# Shaping a minibinder against a Roseiflexus acetyltransferase

A phenylalanine sits among alanines on one helix of the target, a GCN5-related N-acetyltransferase from Roseiflexus. This helix, with nearby loops and the start of another helix, forms the site for a 64-residue minibinder. All structures and binding outcomes here are computed predictions, not measurements.

Target sequence: MEIRVATAADAQALAWLNATFNGVQMSPQRMAEQLARCSGIESALIAYHGDDAIGFACLRLIPWLCYDVMYAELTELFVVEAFRRRGVASALVARAERMARAAGATELRILTGRDNVAAQAFYQALGYEDEDEMLMIRHL

Starting binder: MDELLKQFHRYRAVANKSEGDSLFVLKQHRDDPDDFLLVEIDDGMQIQDAQQLTRAEAEAWVAQ

A model of the two together, with the target as the first chain:
Amino acid sequence: MEIRVATAADAQALAWLNATFNGVQMSPQRMAEQLARCSGIESALIAYHGDDAIGFACLRLIPWLCYDVMYAELTELFVVEAFRRRGVASALVARAERMARAAGATELRILTGRDNVAAQAFYQALGYEDEDEMLMIRHL
Amino acid sequence: MDELLKQFHRYRAVANKSEGDSLFVLKQHRDDPDDFLLVEIDDGMQIQDAQQLTRAEAEAWVAQ
């Protein structure tokens, strides 16, 4: 298994993974455009088994105006079903954590569903703690 | 197991470890310090087991 930071060369594989996970259809060209738009803001980590793309994670790293540390968020995490239970998800998270730490973040944030106790247990087993903060939204 | 998982949020995480392809979190009941829940999760985010532990059992598990 190999994990690397996605570039335009990975756009087709990443578009397929994103469609599989999120149900969002993008051409490889549009995914490459999104990677360019997100340069310096959000990266994708992509996992390969040989030539097969088997999972990805997205890491958002941005400056905070009021603090001298980076804001870091894991925004996507997905492993294709056939490759689950093999440490792929844990390895993607570990790589994102190393990148966030190297960039000057002191924490990596994850937003997961309140009723998704399996995901919560997974992250808790990796040392993540739940927060008391509530996500509030307004439709614009 | 389903009955214990209905109480998942009544417990807070206090320790974790990984063994092979299995991930574990030990959780302590928020209102009863002698009541623990040990949850086994795989790397595919599937809960494999959940069991209630006494404080003595939890302490033994942490010490392993």
């Amino acid at each position: 298994m190999e994990i690397r930071v996605a570039t335009a060369a990975d756009a087709q594989a990443l578009a397929w993974l994103n469609a599989t996970f999120n149900g969002v259809q993008m051409s490889p060209q549009r995914m490459a455009e999104q990677l360019a738009r997100c340069s310096g803001i959000e990266s994708a980590l992509i996992a390969y088994h040989g030539d097969d793309a088997i999972g990805f994670a997205c890491l958002r790293l941005i400056p905070w105006l009021c603090y001298d540390v980076m804001y870091a968020e894991l925004t996507e995490l997905f492993v294709v079903e056939a490759f689950r239970r093999r440490g792929v998800a844990s390895a993607l998270v570990a790589r994102a954590e190393r990148m966030a730490r190297a960039a000057g973040a002191t924490e990596l944030r994850i937003l997961t569903g309140r009723d998704n106790v399996a995901a919560q247990a997974f992250y808790q087993a990796l040392g993540y703690e739940d927060e008391d903060e509530m996500l509030m939204i307004r439709h614009l | 197991m389903d009955e214990l998982l209905k109480q998942f949020h009544r417990y807070r995480a206090v320790a974790n470890k990984s063994e092979g392809d299995s991930l574990f979190v030990l959780k302590q009941h928020r209102d009863d310090p002698d009541d623990f829940l040990l949850v086994e999760i795989d790397d595919g985010m599937q809960i494999q087991d959940a069991q209630q532990l006494t404080r003595a059992e939890a302490e033994a598990w942490v010490a392993q």

Each trial alters the running best, initially the starting binder. Residues numbered up to 64 below are the binder's; higher numbers are the target's.

## Trial 1: M45D

M45D is predicted to be strongly unfavorable. The binder's Met45 reaches from a loop to the target's Leu77, Ala119, Phe122 and Tyr123. With aspartate, no reliable complex emerges. A short, charged side chain probably cannot fill this hydrophobic pocket or recover the cost of shedding its water. Met45 stays.

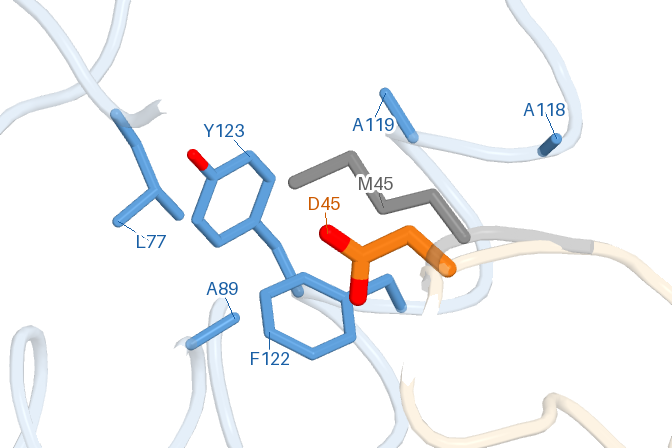
M45D, overlaid on the earlier design's pose near Leu77, Ala119, Phe122 and Tyr123, with the old side chain gray, the new one orange and target residues blue. Here and below, any dashes link polar atoms that lie close in one sampled model; the text counts only contacts that most of the models share.

## Trial 2: D43E

With D43E, predicted binding weakens. Asp43, in the same loop, hydrogen-bonds to the target's backbone from Gly87 through Ser90 and to the Ser90 side chain. A helix begins here, and its exposed amide groups suit a carboxylate. Glutamate keeps the bonds to Ala89 and Ser90 but loses those to Gly87 and Val88, suggesting that one extra carbon misplaces the charge. Asp43 is retained.

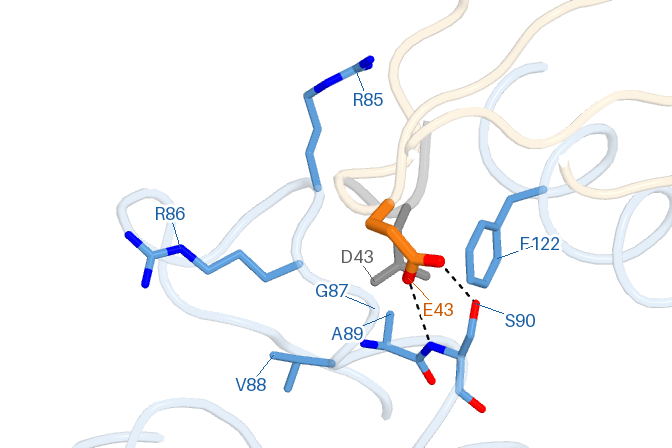
D43E beside the target's Arg85 and Gly87 through Ser90.

## Trial 3: D43W

Relative to the running best, D43W greatly weakens the predicted association, leaving the binder's placement uncertain. Tryptophan is bulky and cannot accept the hydrogen bonds that aspartate takes from the target's backbone, which likely explains the loss. The change is dropped.

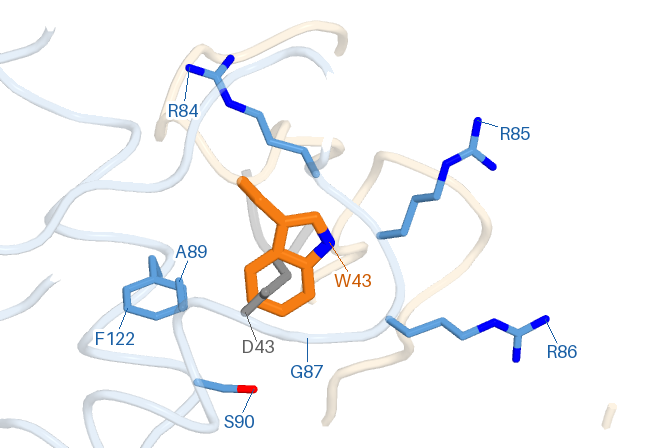
D43W near the target's Arg85, Gly87, Ala89 and Ser90.

## Trial 4: I47A

I47A is a markedly unfavorable change in the prediction. The binder's loop residue Ile47 covers the target's Val117 and Ala118, and the alanine variant has no dependable binding geometry. A lone methyl group presumably leaves this nonpolar patch uncovered, so isoleucine stays.

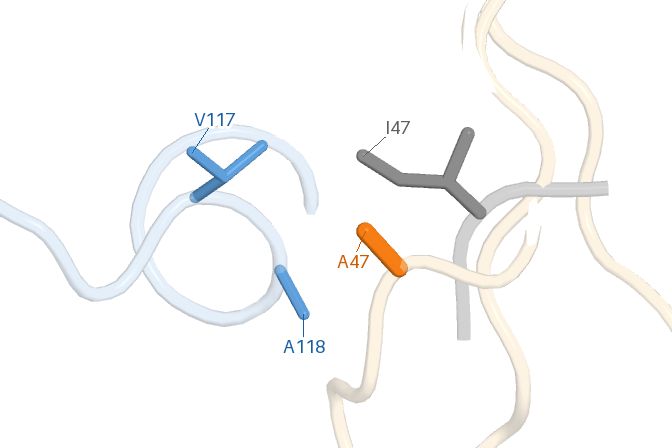
I47A opposite the target's Val117 and Ala118.

## Trial 5: V25A

With V25A, predicted binding improves. On the binder's second strand, alanine touches the target's Gln124 and Ala125 just as valine does, while binder Ile41 gains a contact with Ala118. The smaller side chain may let the strands settle closer to the target helix. This variant becomes the running best.

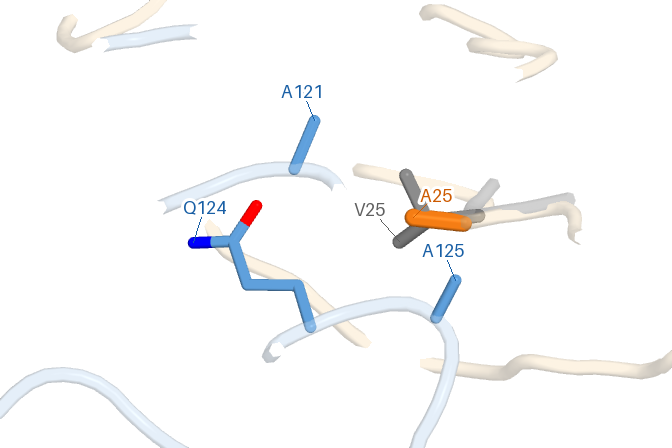
V25A facing the target's Ala121, Gln124 and Ala125.

## Trial 6: K17Y, D42E and D43I

Together, K17Y, D42E and D43I sharply weaken the predicted association, and no clear docking position remains. In the running best, Lys17 on the first strand grazes the target's Ala125, and loop residue Asp42 forms a salt bridge with Arg85. Losing the Asp43 hydrogen bonds to a nonpolar isoleucine is the likeliest cause, though the changes are not separated. None is kept.

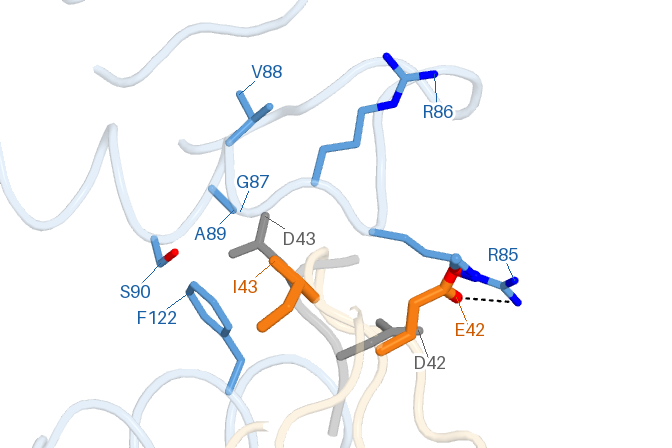
D43I and D42E near the target's Arg85 through Ser90.

## Trial 7: F24E, D42Y and M45V

The combination of F24E, D42Y and M45V is predicted to be highly unfavorable and yields no trustworthy complex. Phe24, on the second strand, only brushes the target's Ala125. Tyrosine removes the charge that pairs with Arg85, and valine lacks methionine's reach toward Leu77. Any of the three could contribute, and all are discarded.

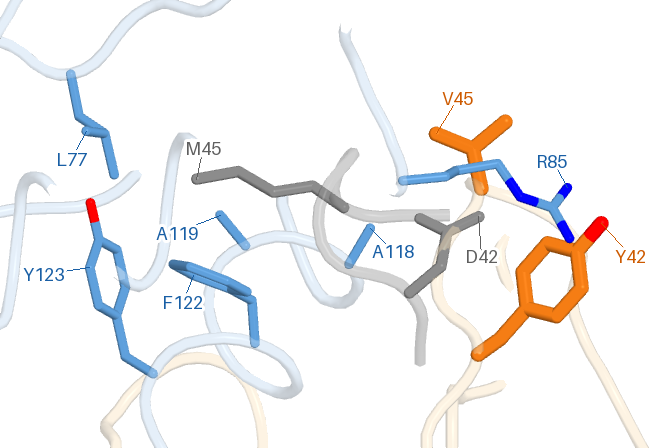
M45V and D42Y, overlaid on the earlier design's pose near the target's Leu77, Arg85, Phe122 and Tyr123.

## Trial 8: I41M

With I41M, modelled binding weakens. Ile41, on the third strand, lies against the target's Ala118, Ala121 and Phe122. Methionine trades Ala118 for Ala125, and binder Phe8 picks up Gln124. These contacts do not plainly explain the decline, but a long, flexible chain may suit this spot less than a compact, branched one. The running best stands.

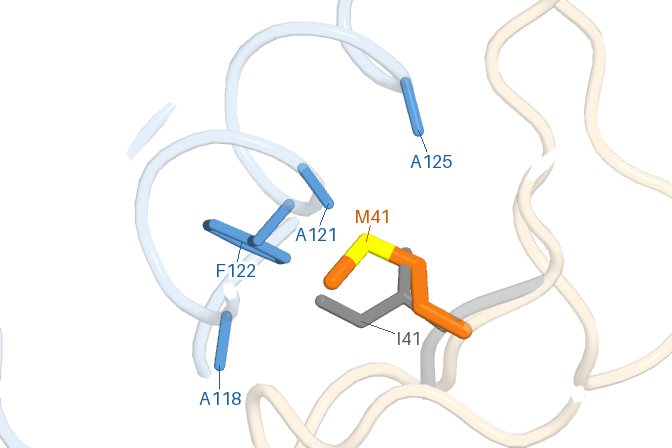
I41M against the target's Ala118, Ala121, Phe122 and Ala125.

## Trial 9: A25P

Relative to the running best, A25P severely weakens the predicted association. Alanine rests against the target's Gln124 and Ala125, whereas the proline variant cannot be placed with confidence. Proline lacks a backbone amide hydrogen and restricts the chain, so it probably distorts the strand. Ala25 remains.

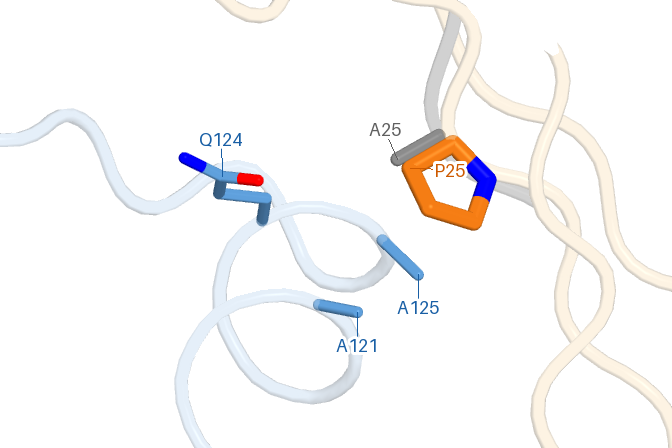
A25P beside the target's Ala121, Gln124 and Ala125.

## Trial 10: G44E

G44E is computed to be very unfavorable, with no convincing bound arrangement. Gly44 makes only glancing contact with the target's Arg84 and Arg85, which might seem to invite an acid. However, it lies between Asp43 and Met45, and glycine's backbone freedom may be what lets the loop position both. Glycine is kept.

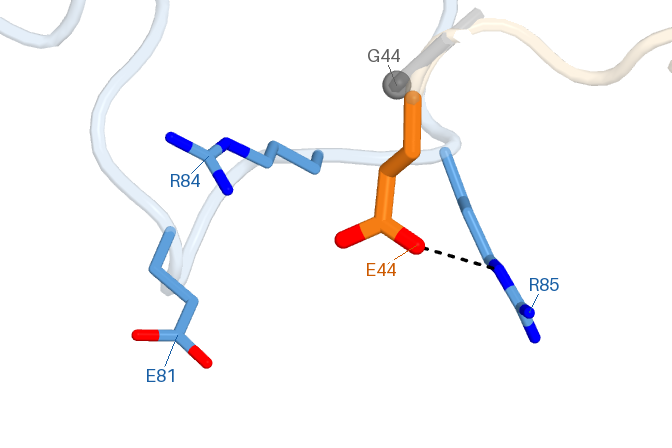
G44E near the target's Glu81, Arg84 and Arg85.

## Trial 11: F8H, H9N and D42E

With F8H, H9N and D42E, predicted binding falls steeply and the complex becomes ill-defined. On the binder's first helix, Phe8 covers the target's Val117, Gln120 and Ala121, while His9 hydrogen-bonds to Gln120 and the Arg114 backbone. A more polar ring, a shorter polar neighbor and a longer acid facing Arg85 could each do harm. All three are set aside.

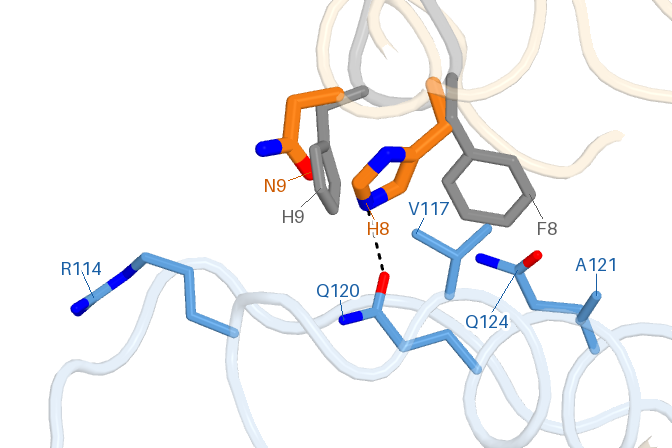
F8H and H9N near the target's Arg114, Val117, Gln120 and Ala121.

## Trial 12: I41V

Relative to the running best, I41V strengthens the predicted association. Valine keeps the contacts with the target's Ala121 and Phe122 and gives up Ala118, so that contact, gained in trial 5, appears dispensable. Taken with the methionine result, this suggests a tight space suited to a short, branched side chain. Val41 joins Ala25 in the running best.

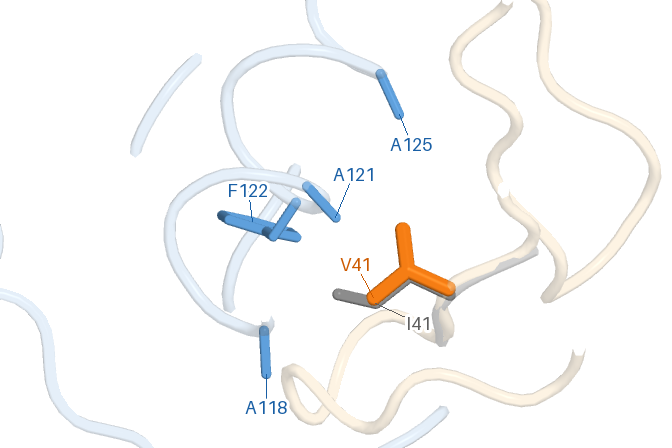
I41V against the target's Ala118, Ala121, Phe122 and Ala125.

## Trial 13: N16H

N16H has essentially no predicted effect. Asn16, on the first strand, touches the target's Ala125. Histidine adds a hydrogen bond to that residue's backbone and reaches Leu126 and Gly127. Elsewhere, binder His9 gains packing against Arg114 while Met45 loses Tyr123, so gains and losses may cancel. The change is not adopted.

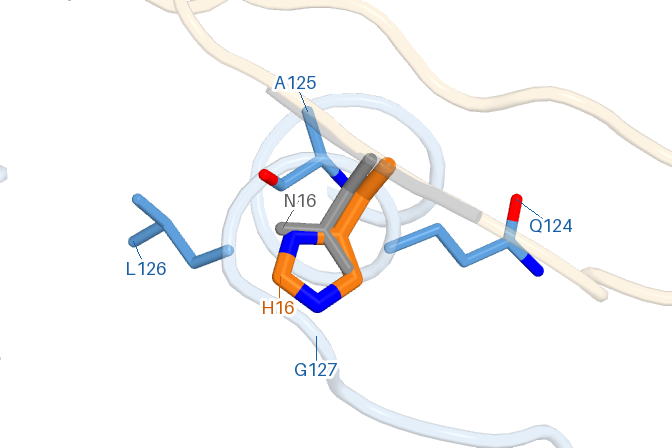
N16H beside the target's Gln124 through Gly127.

## Trial 14: F8W, I47V and Q48Y

With F8W, I47V and Q48Y, predicted binding weakens. Trp8 keeps phenylalanine's contacts and hydrogen-bonds to the target's Gln120, while His9 loses its own bond there. Tyr48, on the fourth strand, bonds to Arg85, where glutamine has no stable partner. However, Ile47, which now covers Val117, Ala118 and Ala121, gives way to a valine that only skims the two alanines. Met45 also trades Tyr123 for Ala118. The lost packing may outweigh the new bonds, and the set is dropped.

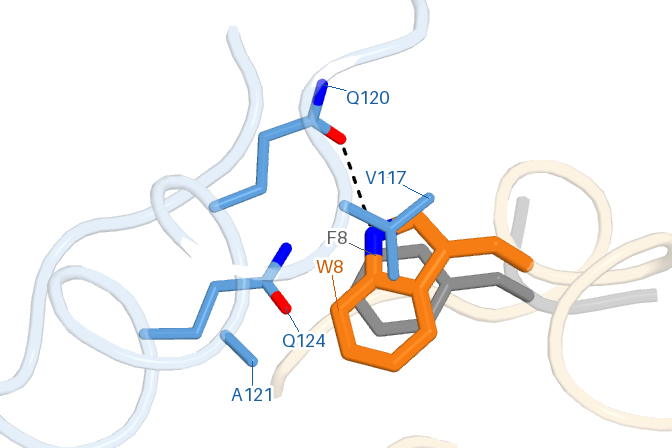
F8W against the target's Val117, Gln120, Ala121 and Gln124.

## Trial 15: E19D

Relative to the running best, E19D leaves the predicted association about the same. Neither acid at this first-strand position makes lasting contact with the target, and the charge is conserved. Glu19 stays.

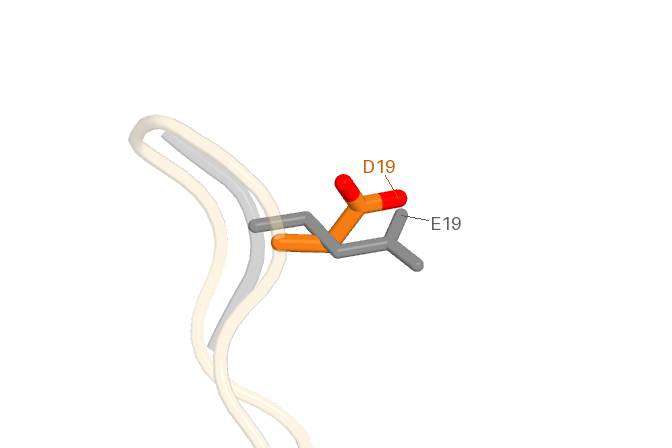
E19D, with no target residue near enough to draw.

## Trial 16: N16H, A25Q and Q48L

As a group, N16H, A25Q and Q48L are predicted to be deeply unfavorable, giving no credible complex. N16H alone is neutral, and Gln48 has no steady hold on the target. Suspicion therefore falls on glutamine at 25, which may crowd the target's Gln124 and Ala125, although Leu48 cannot be cleared. The running best is unchanged.

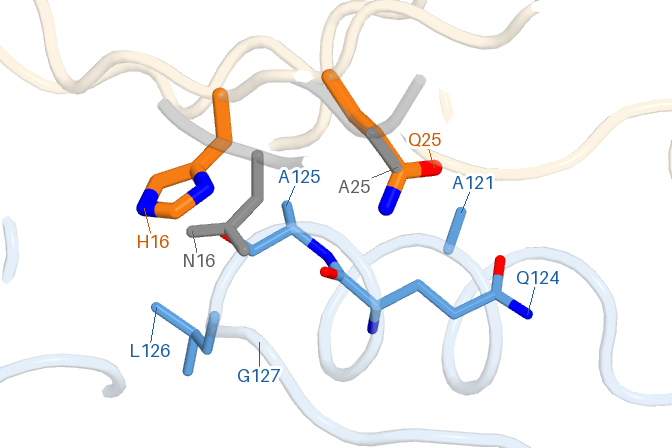
A25Q and N16H near the target's Ala121 and Gln124 through Gly127.

## Trial 17: I47M

With I47M, computed binding weakens. Methionine retains only the contact with the target's Ala121, losing Val117 and Ala118. Alongside the alanine result, this suggests that isoleucine's size and branched shape both matter. Ile47 is retained.

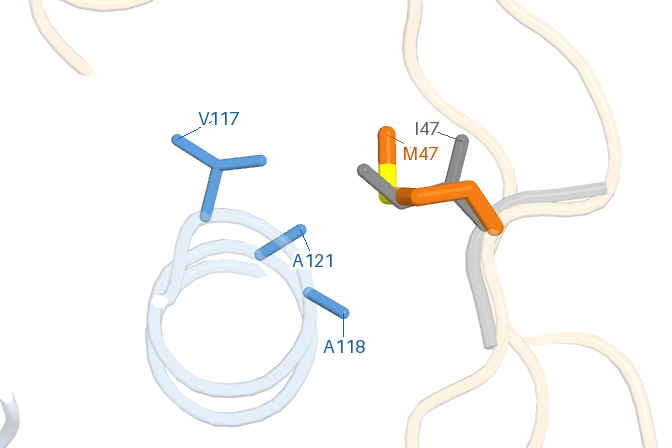
I47M opposite the target's Val117, Ala118 and Ala121.

## Trial 18: N16H, K17G and Q48H

Relative to the running best, N16H, K17G and Q48H strengthen the predicted association. His16 again bonds to the target's Ala125 backbone and reaches Leu126 and Gly127. Gly17, like lysine, only brushes Ala125, His48 lightly touches Arg85, and binder Leu23 loses Leu126. Since N16H alone is neutral, the gain seems to need at least one of its partners, but the contacts do not show why. All three are carried forward.

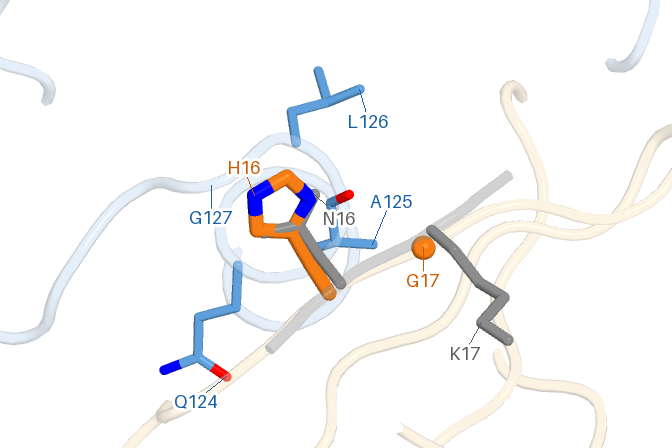
N16H and K17G beside the target's Gln124 through Gly127.

## What the target wants

The best design overall carries N16H, K17G, V25A, I41V and Q48H. It is predicted to bind far better than the starting binder, with a confidently modelled interface.

Final binder: MDELLKQFHRYRAVAHGSEGDSLFALKQHRDDPDDFLLVEVDDGMQIHDAQQLTRAEAEAWVAQ

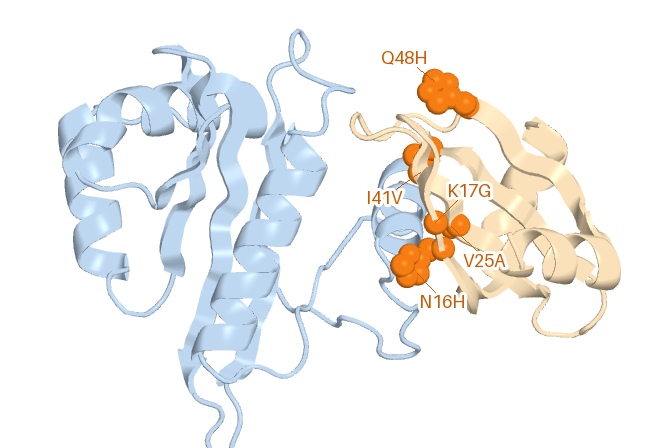
The final complex, with the target pale blue, the binder pale orange and side chains that differ from the start as orange spheres.

The predictions favor preserving the binder's loop: aspartate at 43 for the target backbone from Gly87 to Ser90, glycine at 44, methionine at 45 for the pocket beside Phe122, and isoleucine at 47 over Val117, Ala118 and Ala121. Where the strands meet the target helix, they favor small nonpolar side chains, alanine at 25 and valine at 41. His16 is favored only in company with Gly17 and His48.

Other contacts are never tested singly. Phe8 supplies an aromatic face and His9 hydrogen bonds near Gln120, Leu23 touches Phe122, and Lys27 bonds to Gln124. Asp42 and Gln46 engage Arg85, and Arg30 pairs with Asp130.

The predictions argue against charge at 45, extra length or bulk at 43, an acid at 44, proline at 25, methionine at 41 or 47, and alanine at 47. On this target, a close fit appears to matter more than added contacts.